User: The target is a BAH domain-containing protein from flowering plants (Mesangiospermae), possibly just one domain of it, and the binder is an antibody Fv.

Target sequence: MAKTRPGIPTKTKTGKRDLESYTIRGTNKIVRVGDCVLMRPSDTGKPPYVARIEKIESDARNNVKVRVRWYYRPEESLGGRRQFHGAKELFLSDHYDVQSAHTIEGKCIVHSFKNYTKLENVGAEDYYCRFEYKAASGGFTQTELLCTANVRCLITRMISWYNVRGARTGIILLVWA

Starting binder: VH: QVQLQESGPGLVKPSETLSLTCTVSGFSVSDNDLHWVRQAPGKGLEWLGVISFSGLTDYNTPFTSRLTISVDTSKNQFSLKLSSVTAADTAVYYCAREHIFVLLHWGQGTLVTVSS VL: EIVLTQSPDFQSVTPKEKVTITCRASQSVDFLLHWYQQKPDQSPKLLIKHADTLASGIPSRFSGSGSGTDFTLTINSLEAEDAATYYCQQNGTGLWTFGQGTKLEIK

The predicted pose of the binder on its target:
């Protein structure tokens, strides 16, 4: 009922509908398009996956699905974790997926790097991102312009390191569960 | 509150191994990036290395063959070992906790003298 | 290795005056440049994080500016308690490094 709003035009004849929000099962917490969420991992003992919600839709049977854009943990990338990666660092990938909304376990916040450095304290729900990650190649780009003359220099050094380290391809495939 | 305290011998003979322990409280060694920094008498600060929350280490270039940083989670401590010491290794040694990419919390420091 | 060069190495200053200390990096460190204060026989204390952000509990007379390779620490109205050695430190790329230090004394 809360997922279906009276008066919203039907977008398709197939019974599929775009939704603006979803209430996390067993809670009163609402997630919306653009929010970041924690999702149940495929392996027990792994930390939750982190994703940004790109689209929320209901099918003809009122099953709610989300299209997500995955965040990767540094250890999930081809280059692996390096000592300069923070404990709460994530990479925004070019890997999109469709998941049942029931896999959403909670909300989180993925800050820009600059905003993260301004926090007084880091909570369990706080993460940050400064790089986009190309899942197929293992390459990186910077997700935001920094107010410096030498942003290119920082990105170049990061790309060089990952290109030299070789591939750990199995981690990327595990995100597809 | 957050506290760090260095301990170990104040005198080490040349060619031996300098061994220090940092005992911490107010946080877990397994959840934090932990650093050693030293300062020779009358000189500046010198970064020695780090052990990350995940157990990865990185050491300053002059120390890569002589330095080991390790953690003991059961005692909530982390340690420094510097082998084959000389008089040039005489310094005050600090342990420090990284918070949001800066060294926010420091120990009091302990002087280690390398002398025969 | 990124070398941080501070200027001056030493400065004798009069209270209430404005003091400027510079730090130049051999390569860009973006905004990942921090300032520490060390008083005699004390541990270093964080002053400025990430080029321009004042650390908690630090007086507002301290400020930082710069990006890339050129950074400045400013003490806008010097107090007697500010007599100390000041260090810049970078973690913009590779290994962490400190500048050589700038010692401030009161005239």
């Amino acid at each position: 009922m809360a997922k279906t709003r009276p008066g919203i035009p039907t977008k398709t004849k197939t019974g599929k509908r775009d939704l603006e929000s979803y209430t996390i099962r067993g809670t009163n917490k609402i997630v919306r398009v653009g929010d970041c969420v924690l999702m149940r991992p495929s392996d027990t003992g792994k930390p939750p996956y982190v994703a940004r919600i790109e689209k929320i839709e209901s099918d003809a049977r009122n099953n709610v699905k989300v299209r997500v854009r995955w965040y990767y943990r540094p250890e999930e990338s081809l280059g692996g974790r390096r000592q300069f990666h923070g404990a709460k660092e994530l990479f925004l990938s070019d890997h999109y997926d469709v998941q049942s909304a029931h896999t959403i376990e909670g909300k989180c916040i993925v800050h820009s790097f600059k905003n993260y450095t301004k926090l007084e304290n880091v909570g369990a729900e706080d993460y940050y991102c400064r790089f986009e990650y190309k899942a197929a190649s293992g390459g990186f780009t910077q997700t935001e312009l920094l107010c410096t003359a030498n942003v290119r220099c920082l990105i170049t050094r990061m790309i060089s390191w990952y290109n030299v380290r070789g591939a750990r391809t199995g981690i990327i495939l595990l995100v597809w569960a | 509150q957050v506290q760090l305290q260095e301990s170990g011998p104040g005198l080490v003979k040349p060619s031996e191994t300098l061994s220090l322990t940092c005992t911490v409280s107010g946080f877990s060694v397994s959840d934090n990036d932990l650093h050693w920094v030293r300062q020779a008498p009358g000189k500046g600060l010198e970064w020695l290395g780090v052990i990350s929350f995940s157990g990865l280490t990185d050491y300053n270039t002059p120390f890569t063959s002589r330095l080991t940083i390790s953690v003991d989670t059961s005692k909530n401590q982390f340690s420094l070992k510097l082998s084959s010491v000389t008089a040039a290794d005489t310094a005050v040694y600090y342990c420090a906790r990284e918070h949001i990419f800066v060294l926010l919390h420091w120990g009091q420091g302990t002087l280690v003298t390398v002398s025969s | 290795e990124i070398v941080l060069t501070q200027s001056p190495d030493f400065q004798s200053v009069t209270p209430k005056e404005k003091v400027t200390i510079t730090c130049r990096a051999s390569q860009s460190v973006d905004f990942l440049l921090h300032w520490y204060q060390q008083k005699p026989d004390q541990s270093p204390k964080l002053l400025i994080k990430h080029a321009d952000t004042l650390a908690s509990g630090i007086p507002s007379r301290f400020s930082g500016s710069g990006s890339g390779t050129d950074f400045t620490l400013t003490i806008n109205s010097l107090e007697a308690e500010d007599a100390a050695t000041y260090y810049c430190q970078q973690n913009g790329t590779g290994l962490w490094t400190f500048g050589q230090g700038t010692k401030l004394e009161i005239k």

Where does the antibody sit?

Reply: It covers a helix bearing target F113, Y116 and T117, along with loops around R81 to A87 and L119 to V122. Every structure and outcome here is computed, and none rests on a binding measurement. HC and LC mark the binder's heavy and light chains, and residues without either label belong to the target. Numbering runs sequentially along each chain, following no antibody scheme. The starting binder is the current lead until a variant beats it.

User: LC A55, in CDR-L2, has no lasting contact with the target. What happens to binding with LC A55L?

Reply: Binding probably stays level, so the current lead stands. The antibody shifts on the target, but leucine finds no steady partner either, presumably because it lies too far away.

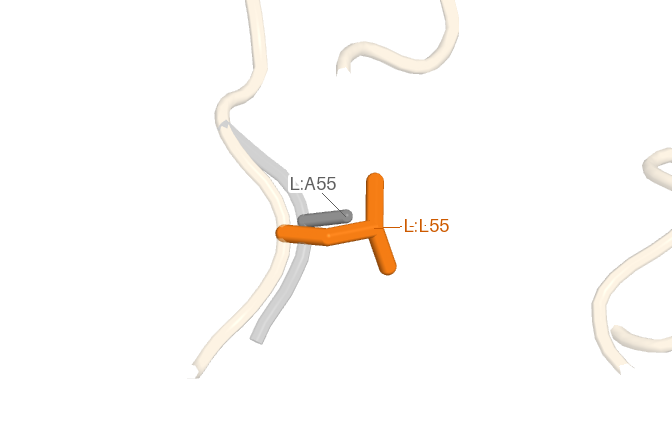
LC A55L is shown with the old binder laid onto the new pose, the old side chain gray and the new one orange, with no target residue (otherwise blue) near enough to draw. Dashes in these pictures mark polar contacts in a single prediction; the text counts only contacts that most of the models share.

User: HC F101, in CDR-H3, rests against F113, Y116 and Y128. Tell me if HC F101W compromises binding.

Reply: Yes, predicted binding is compromised, and phenylalanine stays. The variant cannot be placed reliably, so its contacts are unknown. The larger indole may not fit among these target rings.

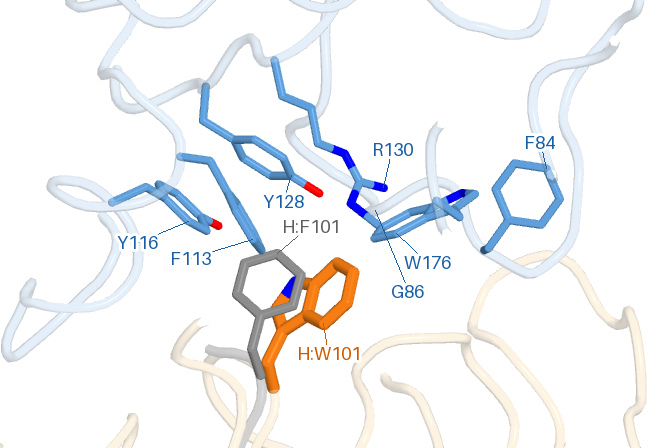
HC F101W is shown with target residues including F113, Y116 and Y128.

User: Does HC F101I, facing the same aromatic cluster, bind more tightly than the current lead?

Reply: No, binding is predicted to be far weaker, and the variant is dropped. Again no trustworthy placement emerges. Since both tryptophan and isoleucine fall short, the site seems to prefer a flat ring of phenylalanine's size.

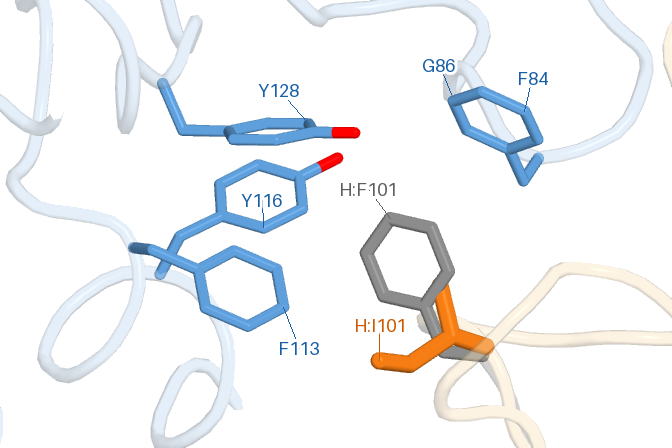
HC F101I is laid onto the earlier pose beside target F84, G86, F113, Y116 and Y128.

User: LC S28 in CDR-L1 grazes C153, and LC G92 in CDR-L3 grazes L154. What happens with LC S28Y + LC G92F?

Reply: Binding probably improves, and this becomes the current lead. In a shifted pose, LC Y28 lies against L154, LC F92 meets L154 and M158, and HC V50 reaches Q83. The rings plausibly bury hydrophobic surface that serine and glycine leave open, though neither replacement can be credited alone.

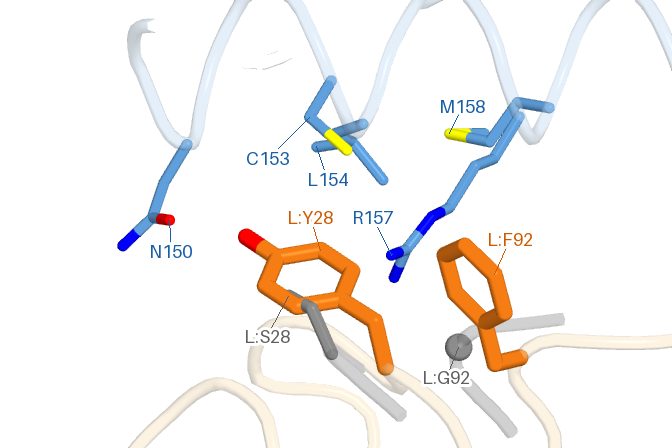
LC S28Y + LC G92F is shown with target N150, C153, L154, R157 and M158.

User: LC T93, in CDR-L3, leans on W161. Does LC T93F compromise binding?

Reply: It doesn't; it is predicted to strengthen it, and joins the current lead. Phenylalanine keeps W161 and adds R130, F131 and M158. Its ring probably spans a largely nonpolar patch that the short, polar threonine cannot cover.

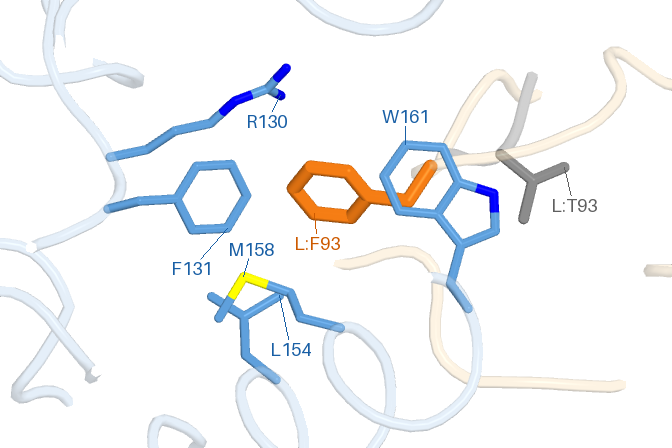
LC T93F is shown with target R130, F131, L154, M158 and W161.

User: HC D58, in CDR-H2, now touches Q83 and forms a salt bridge with R165, while LC Y28 contacts L154 and R157. Does HC D58N + LC Y28S bind more tightly?

Reply: No, computed binding is essentially unchanged, and the pair is not adopted. HC N58 keeps Q83 without the salt bridge, and LC S28 only brushes L154 and R157. Neither the bridge nor the tyrosine appears essential, although opposing effects could cancel.

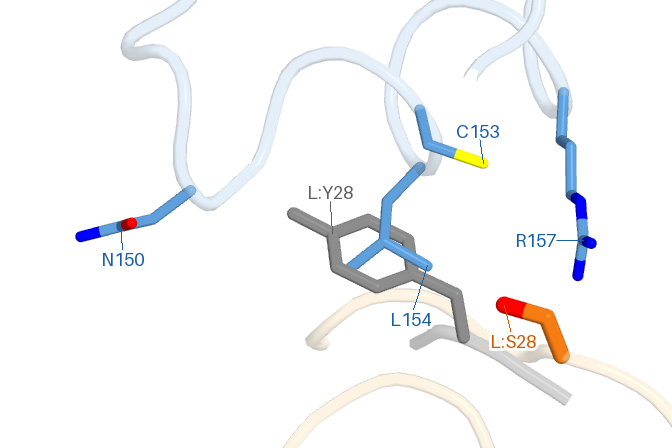
LC Y28S is shown with target N150, C153, L154 and R157.

User: HC V102, in CDR-H3, has no consistent target partner. What does HC V102A do to binding?

Reply: It probably stays level, and valine remains. Alanine also makes no steady contact, while neighboring HC F101 loses a contact it has with T117 in the current lead. That contact and the valine's bulk both seem to matter little.

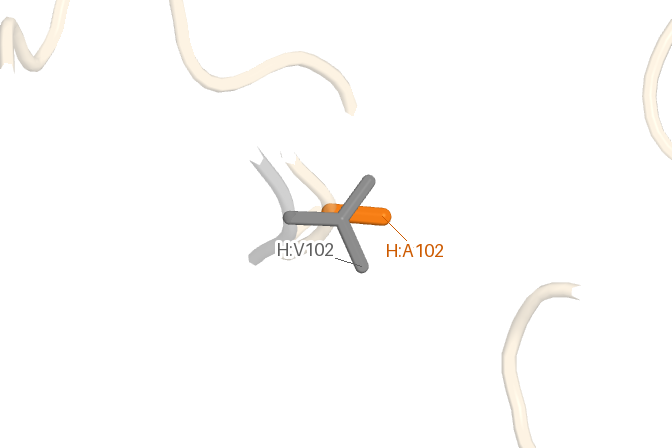
HC V102A is shown with no target residue close enough to draw.

User: HC S54, in CDR-H2, skims R81, and LC F31, in CDR-L1, covers F113, K114 and T117. Tell me if HC S54N + LC F31T compromises binding.

Reply: Yes, modelled binding suffers, so neither is kept. HC N54 still just skims R81, whereas LC T31 loses its hold on the helix. Removing the ring from that surface is the likelier cause, but the pair does not isolate it.

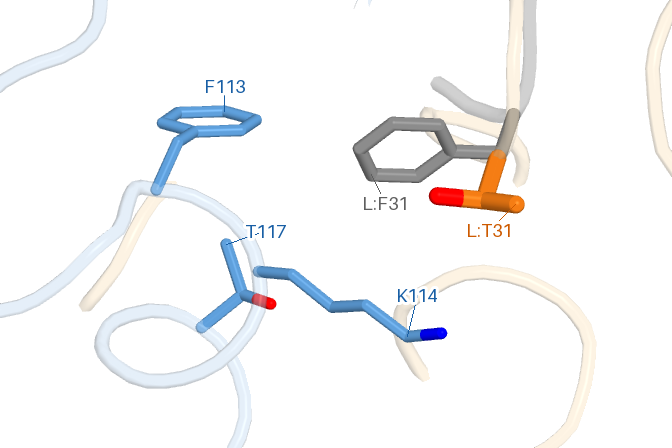
LC F31T is shown with target F113, K114 and T117.

User: LC Y28 lies on L154 and R157, and LC F31 on F113, K114 and T117. Does LC Y28E + LC F31Q bind more tightly than the current lead?

Reply: No, expected binding is much weaker, and both rings stay. LC E28 contacts N150 instead, and LC Q31 hardly reaches K114. Two flexible polar side chains probably bury much less surface than the aromatics, and glutamate forms no compensating salt bridge with R157.

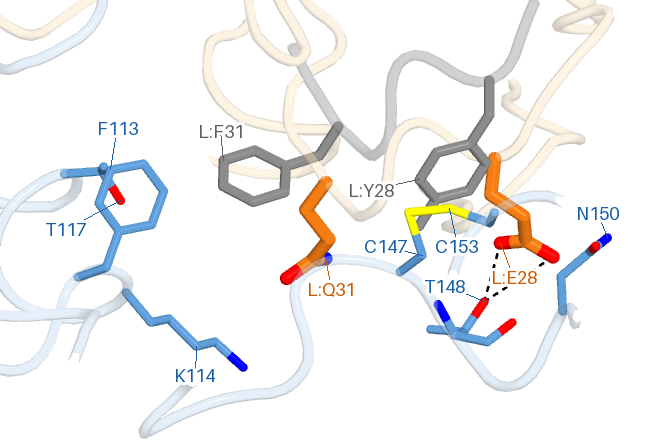
LC Y28E + LC F31Q is shown with target residues including F113, K114, T117 and N150.

User: HC F53, in CDR-H2, sits against R81, G86 and A87, and LC L32, in CDR-L1, against F113. What happens with HC F53V + LC L32D?

Reply: Binding probably deteriorates, so the current lead holds. HC V53 loses steady contact and LC D32 scarcely meets F113, while HC F101 gains G86 and loses T117. Valine may be too short to reach the loop, and a carboxylate is a poor partner for a phenyl ring. Either or both could be responsible.

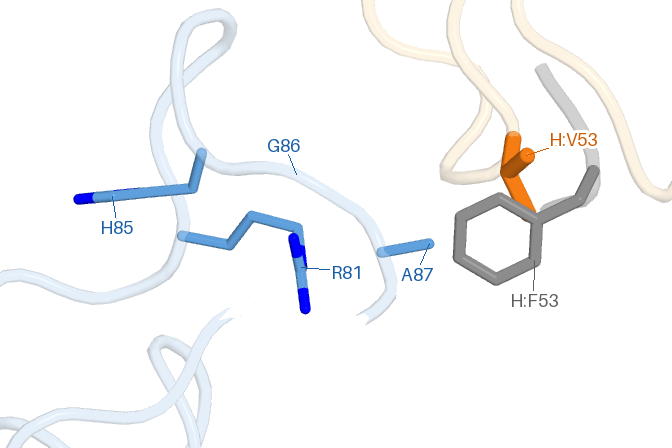
HC F53V is shown with target R81, H85, G86 and A87.

User: HC I100, in CDR-H3, nestles among Y116, T117, L119 and V122. LC H50, in CDR-L2, rests on T117 and hydrogen-bonds to its backbone. Does HC I100F + LC H50S compromise binding?

Reply: Yes, the predicted loss is large, and the pair is discarded. HC F100 retains only V122, and LC S50 hydrogen-bonds to T117 without the former packing. HC H99 loses its hydrogen bond to the E120 backbone, and a new salt bridge from LC D52 to K118 evidently does not compensate. A rigid ring may fit poorly where branched isoleucine sits, though losing the histidine could also matter.

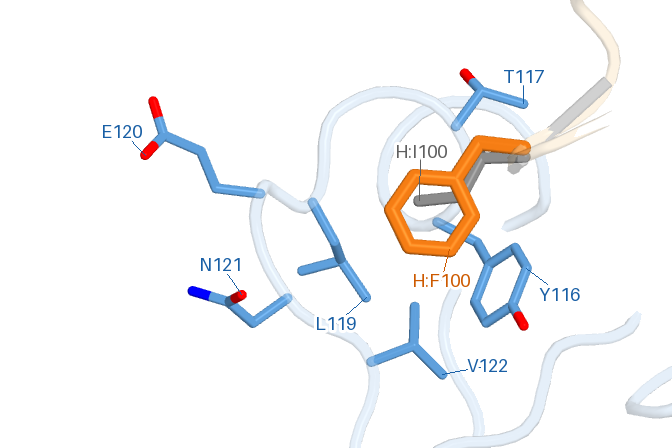
HC I100F is shown with target Y116, T117, L119, E120, N121 and V122.

User: HC V50, in CDR-H2, touches Q83. Does HC V50T bind more tightly?

Reply: No, predicted binding is about the same, and valine is retained. Threonine also touches Q83, while HC F101 loses T117. The two side chains have similar shapes, and a hydroxyl is probably easy to accommodate beside glutamine.

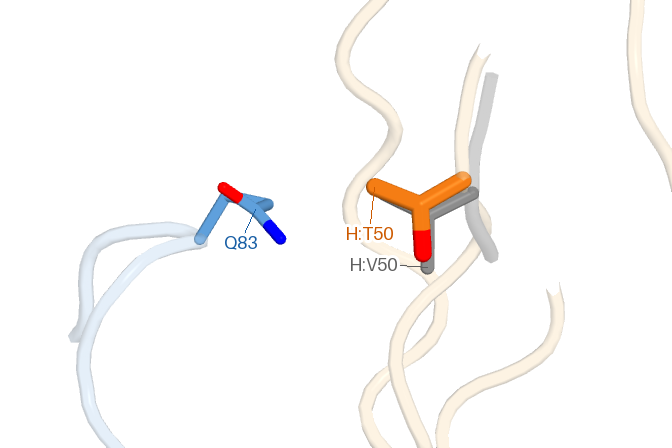
HC V50T is shown with target Q83.

User: LC F93 contacts R130, F131, M158 and W161. What happens when the binder carries LC F93L?

Reply: Binding probably holds steady, leaving the current lead in place. Leucine meets F84, M158 and W161, nearby LC L95 gains W161 and R165, and HC F101 again loses T117. A sizeable hydrophobic side chain apparently serves here even without a ring.

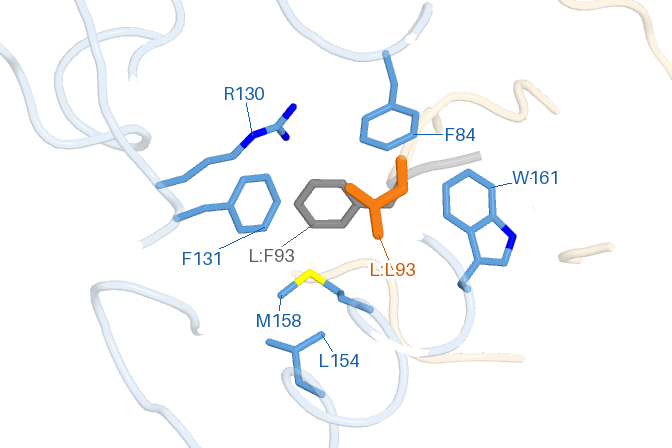
LC F93L is shown with target F84, R130, F131, L154, M158 and W161.

User: HC F53 covers R81, G86 and A87, and LC F93 the patch around F131 and M158. Tell me if HC F53N + LC F93D compromises binding.

Reply: Yes, severely in the prediction, so both phenylalanines stay. HC N53 keeps only A87, and LC D93 trades its packing for a backbone hydrogen bond to R157. The pose moves, adding a salt bridge from HC D58 to R157, contact between LC Y28 and A149, and a hydrogen bond from LC K49 to the L119 backbone. These gains probably cannot repay the loss of nonpolar burial at two sites.

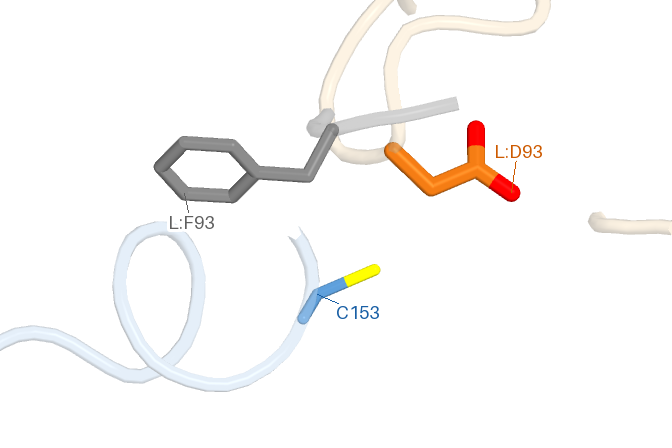
LC F93D is shown near target C153, with the old binder laid onto the new pose.

User: HC D58 touches Q83 and pairs with R165, while HC H99, in CDR-H3, hydrogen-bonds to the E120 backbone. Does HC D58N + HC H99Y bind more tightly than the current lead?

Reply: Yes, it is predicted to bind more tightly, and it becomes the current lead. HC N58 keeps Q83 but not the salt bridge. HC Y99 lies against N121 and hydrogen-bonds to the V122 backbone. As the pose shifts, LC Y28 gains V151 and HC F101 loses T117. Tyrosine's longer reach may let it both pack and bond along this loop. That fits the level result for the earlier pair containing HC D58N, but neither replacement is tested alone.

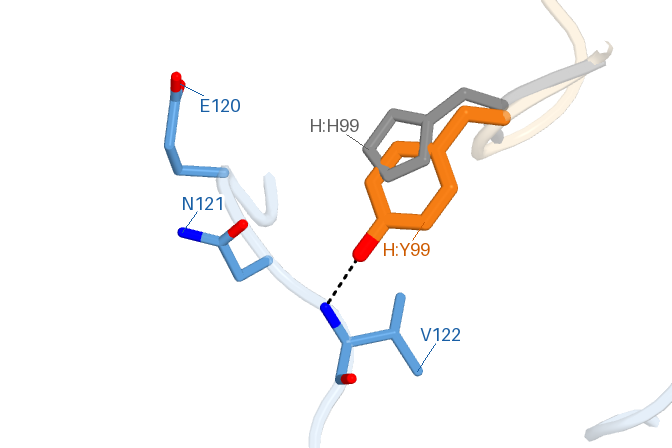
HC H99Y is shown with target E120, N121 and V122.

User: LC Y28 now rests on V151 and L154. What happens with LC Y28W?

Reply: Binding probably stays level, and tyrosine is kept. Tryptophan merely grazes T148, so the contacts alone do not explain the tie. It does agree with the earlier hint that packing at this position is dispensable.

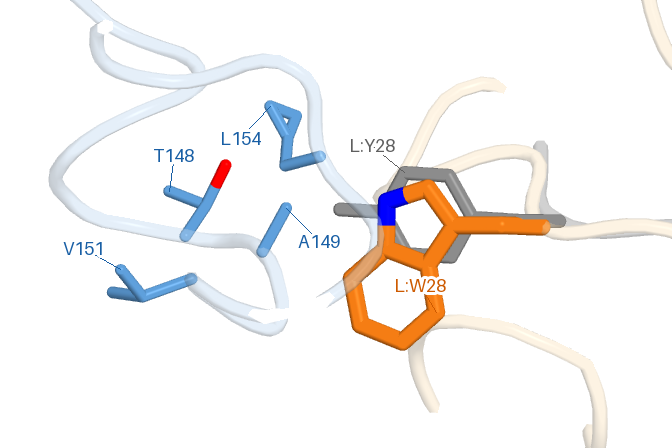
LC Y28W is shown with target T148, A149, V151 and L154.

User: HC S52, in CDR-H2, brushes Q83, and LC F92 lies on M158. Does HC S52L + LC F92M compromise binding?

Reply: Yes, computed binding is weaker, and the pair is set aside. HC L52 settles against Q83, but HC V50 loses that contact. LC M92 has no stable partner and LC F93 loses F131, although HC F101 gains T117 and LC Y28 gains N150. Flexible methionine may support CDR-L3 less well than a ring, or leucine may crowd the Q83 site.

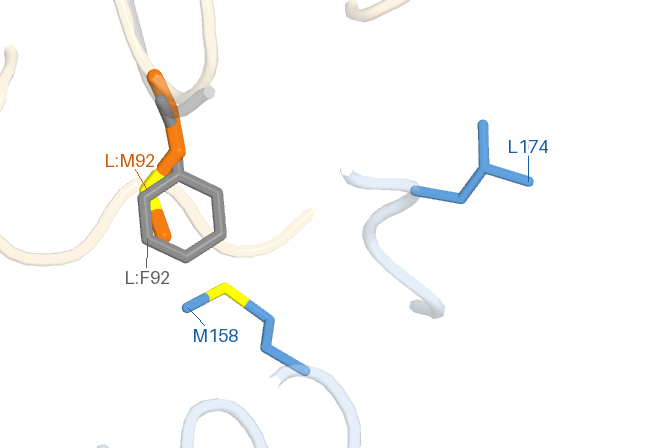
LC F92M is shown with target M158 and L174.

User: Which design comes out best overall?

Reply: The current lead, carrying HC D58N + HC H99Y + LC S28Y + LC G92F + LC T93F. It is predicted to bind far better than the starting antibody, and its interface is modelled with confidence.

Final binder: VH: QVQLQESGPGLVKPSETLSLTCTVSGFSVSDNDLHWVRQAPGKGLEWLGVISFSGLTNYNTPFTSRLTISVDTSKNQFSLKLSSVTAADTAVYYCAREYIFVLLHWGQGTLVTVSS VL: EIVLTQSPDFQSVTPKEKVTITCRASQYVDFLLHWYQQKPDQSPKLLIKHADTLASGIPSRFSGSGSGTDFTLTINSLEAEDAATYYCQQNFFGLWTFGQGTKLEIK

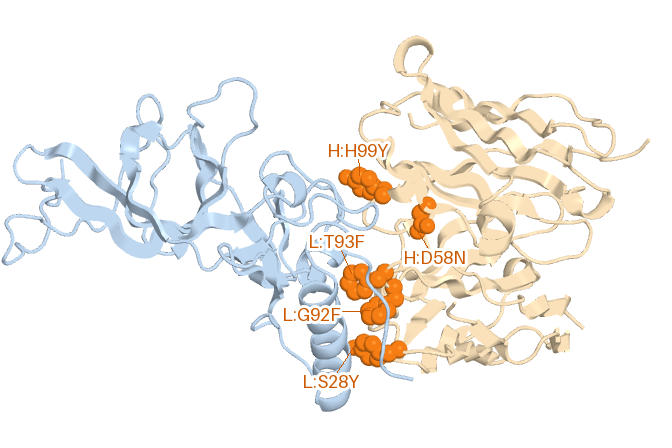
The whole final complex is shown with the target pale blue, the binder pale orange and the side chains that differ from the start as orange spheres.

User: What does this target want from a binder?

Reply: The predictions favor a closely fitted hydrophobic center. That means phenylalanine at HC 101 against F113, Y116 and Y128, and branched isoleucine at HC 100 beside L119 and V122. LC F31, LC L32 and LC H50 cover the helix around F113 and T117, while HC F53 and HC L56 cover the R81 loop.

They also favor large nonpolar side chains in CDR-L3 near M158, with phenylalanine at LC 92 and phenylalanine or leucine at LC 93, and a tyrosine at HC 99 that reaches the V122 backbone. The evidence is most direct for HC 101 and LC 93, since the other preferences rest on paired replacements or contacts alone. HC 50, HC 102, LC 28 and LC 55 each tolerate the single replacement tried.

The predictions argue against enlarging or removing the HC 101 ring, putting a ring at HC 100 together with serine at LC 50, and exchanging well-packed hydrophobic residues for small, polar or charged ones. Where that packing is lost, new salt bridges and hydrogen bonds do not restore predicted binding.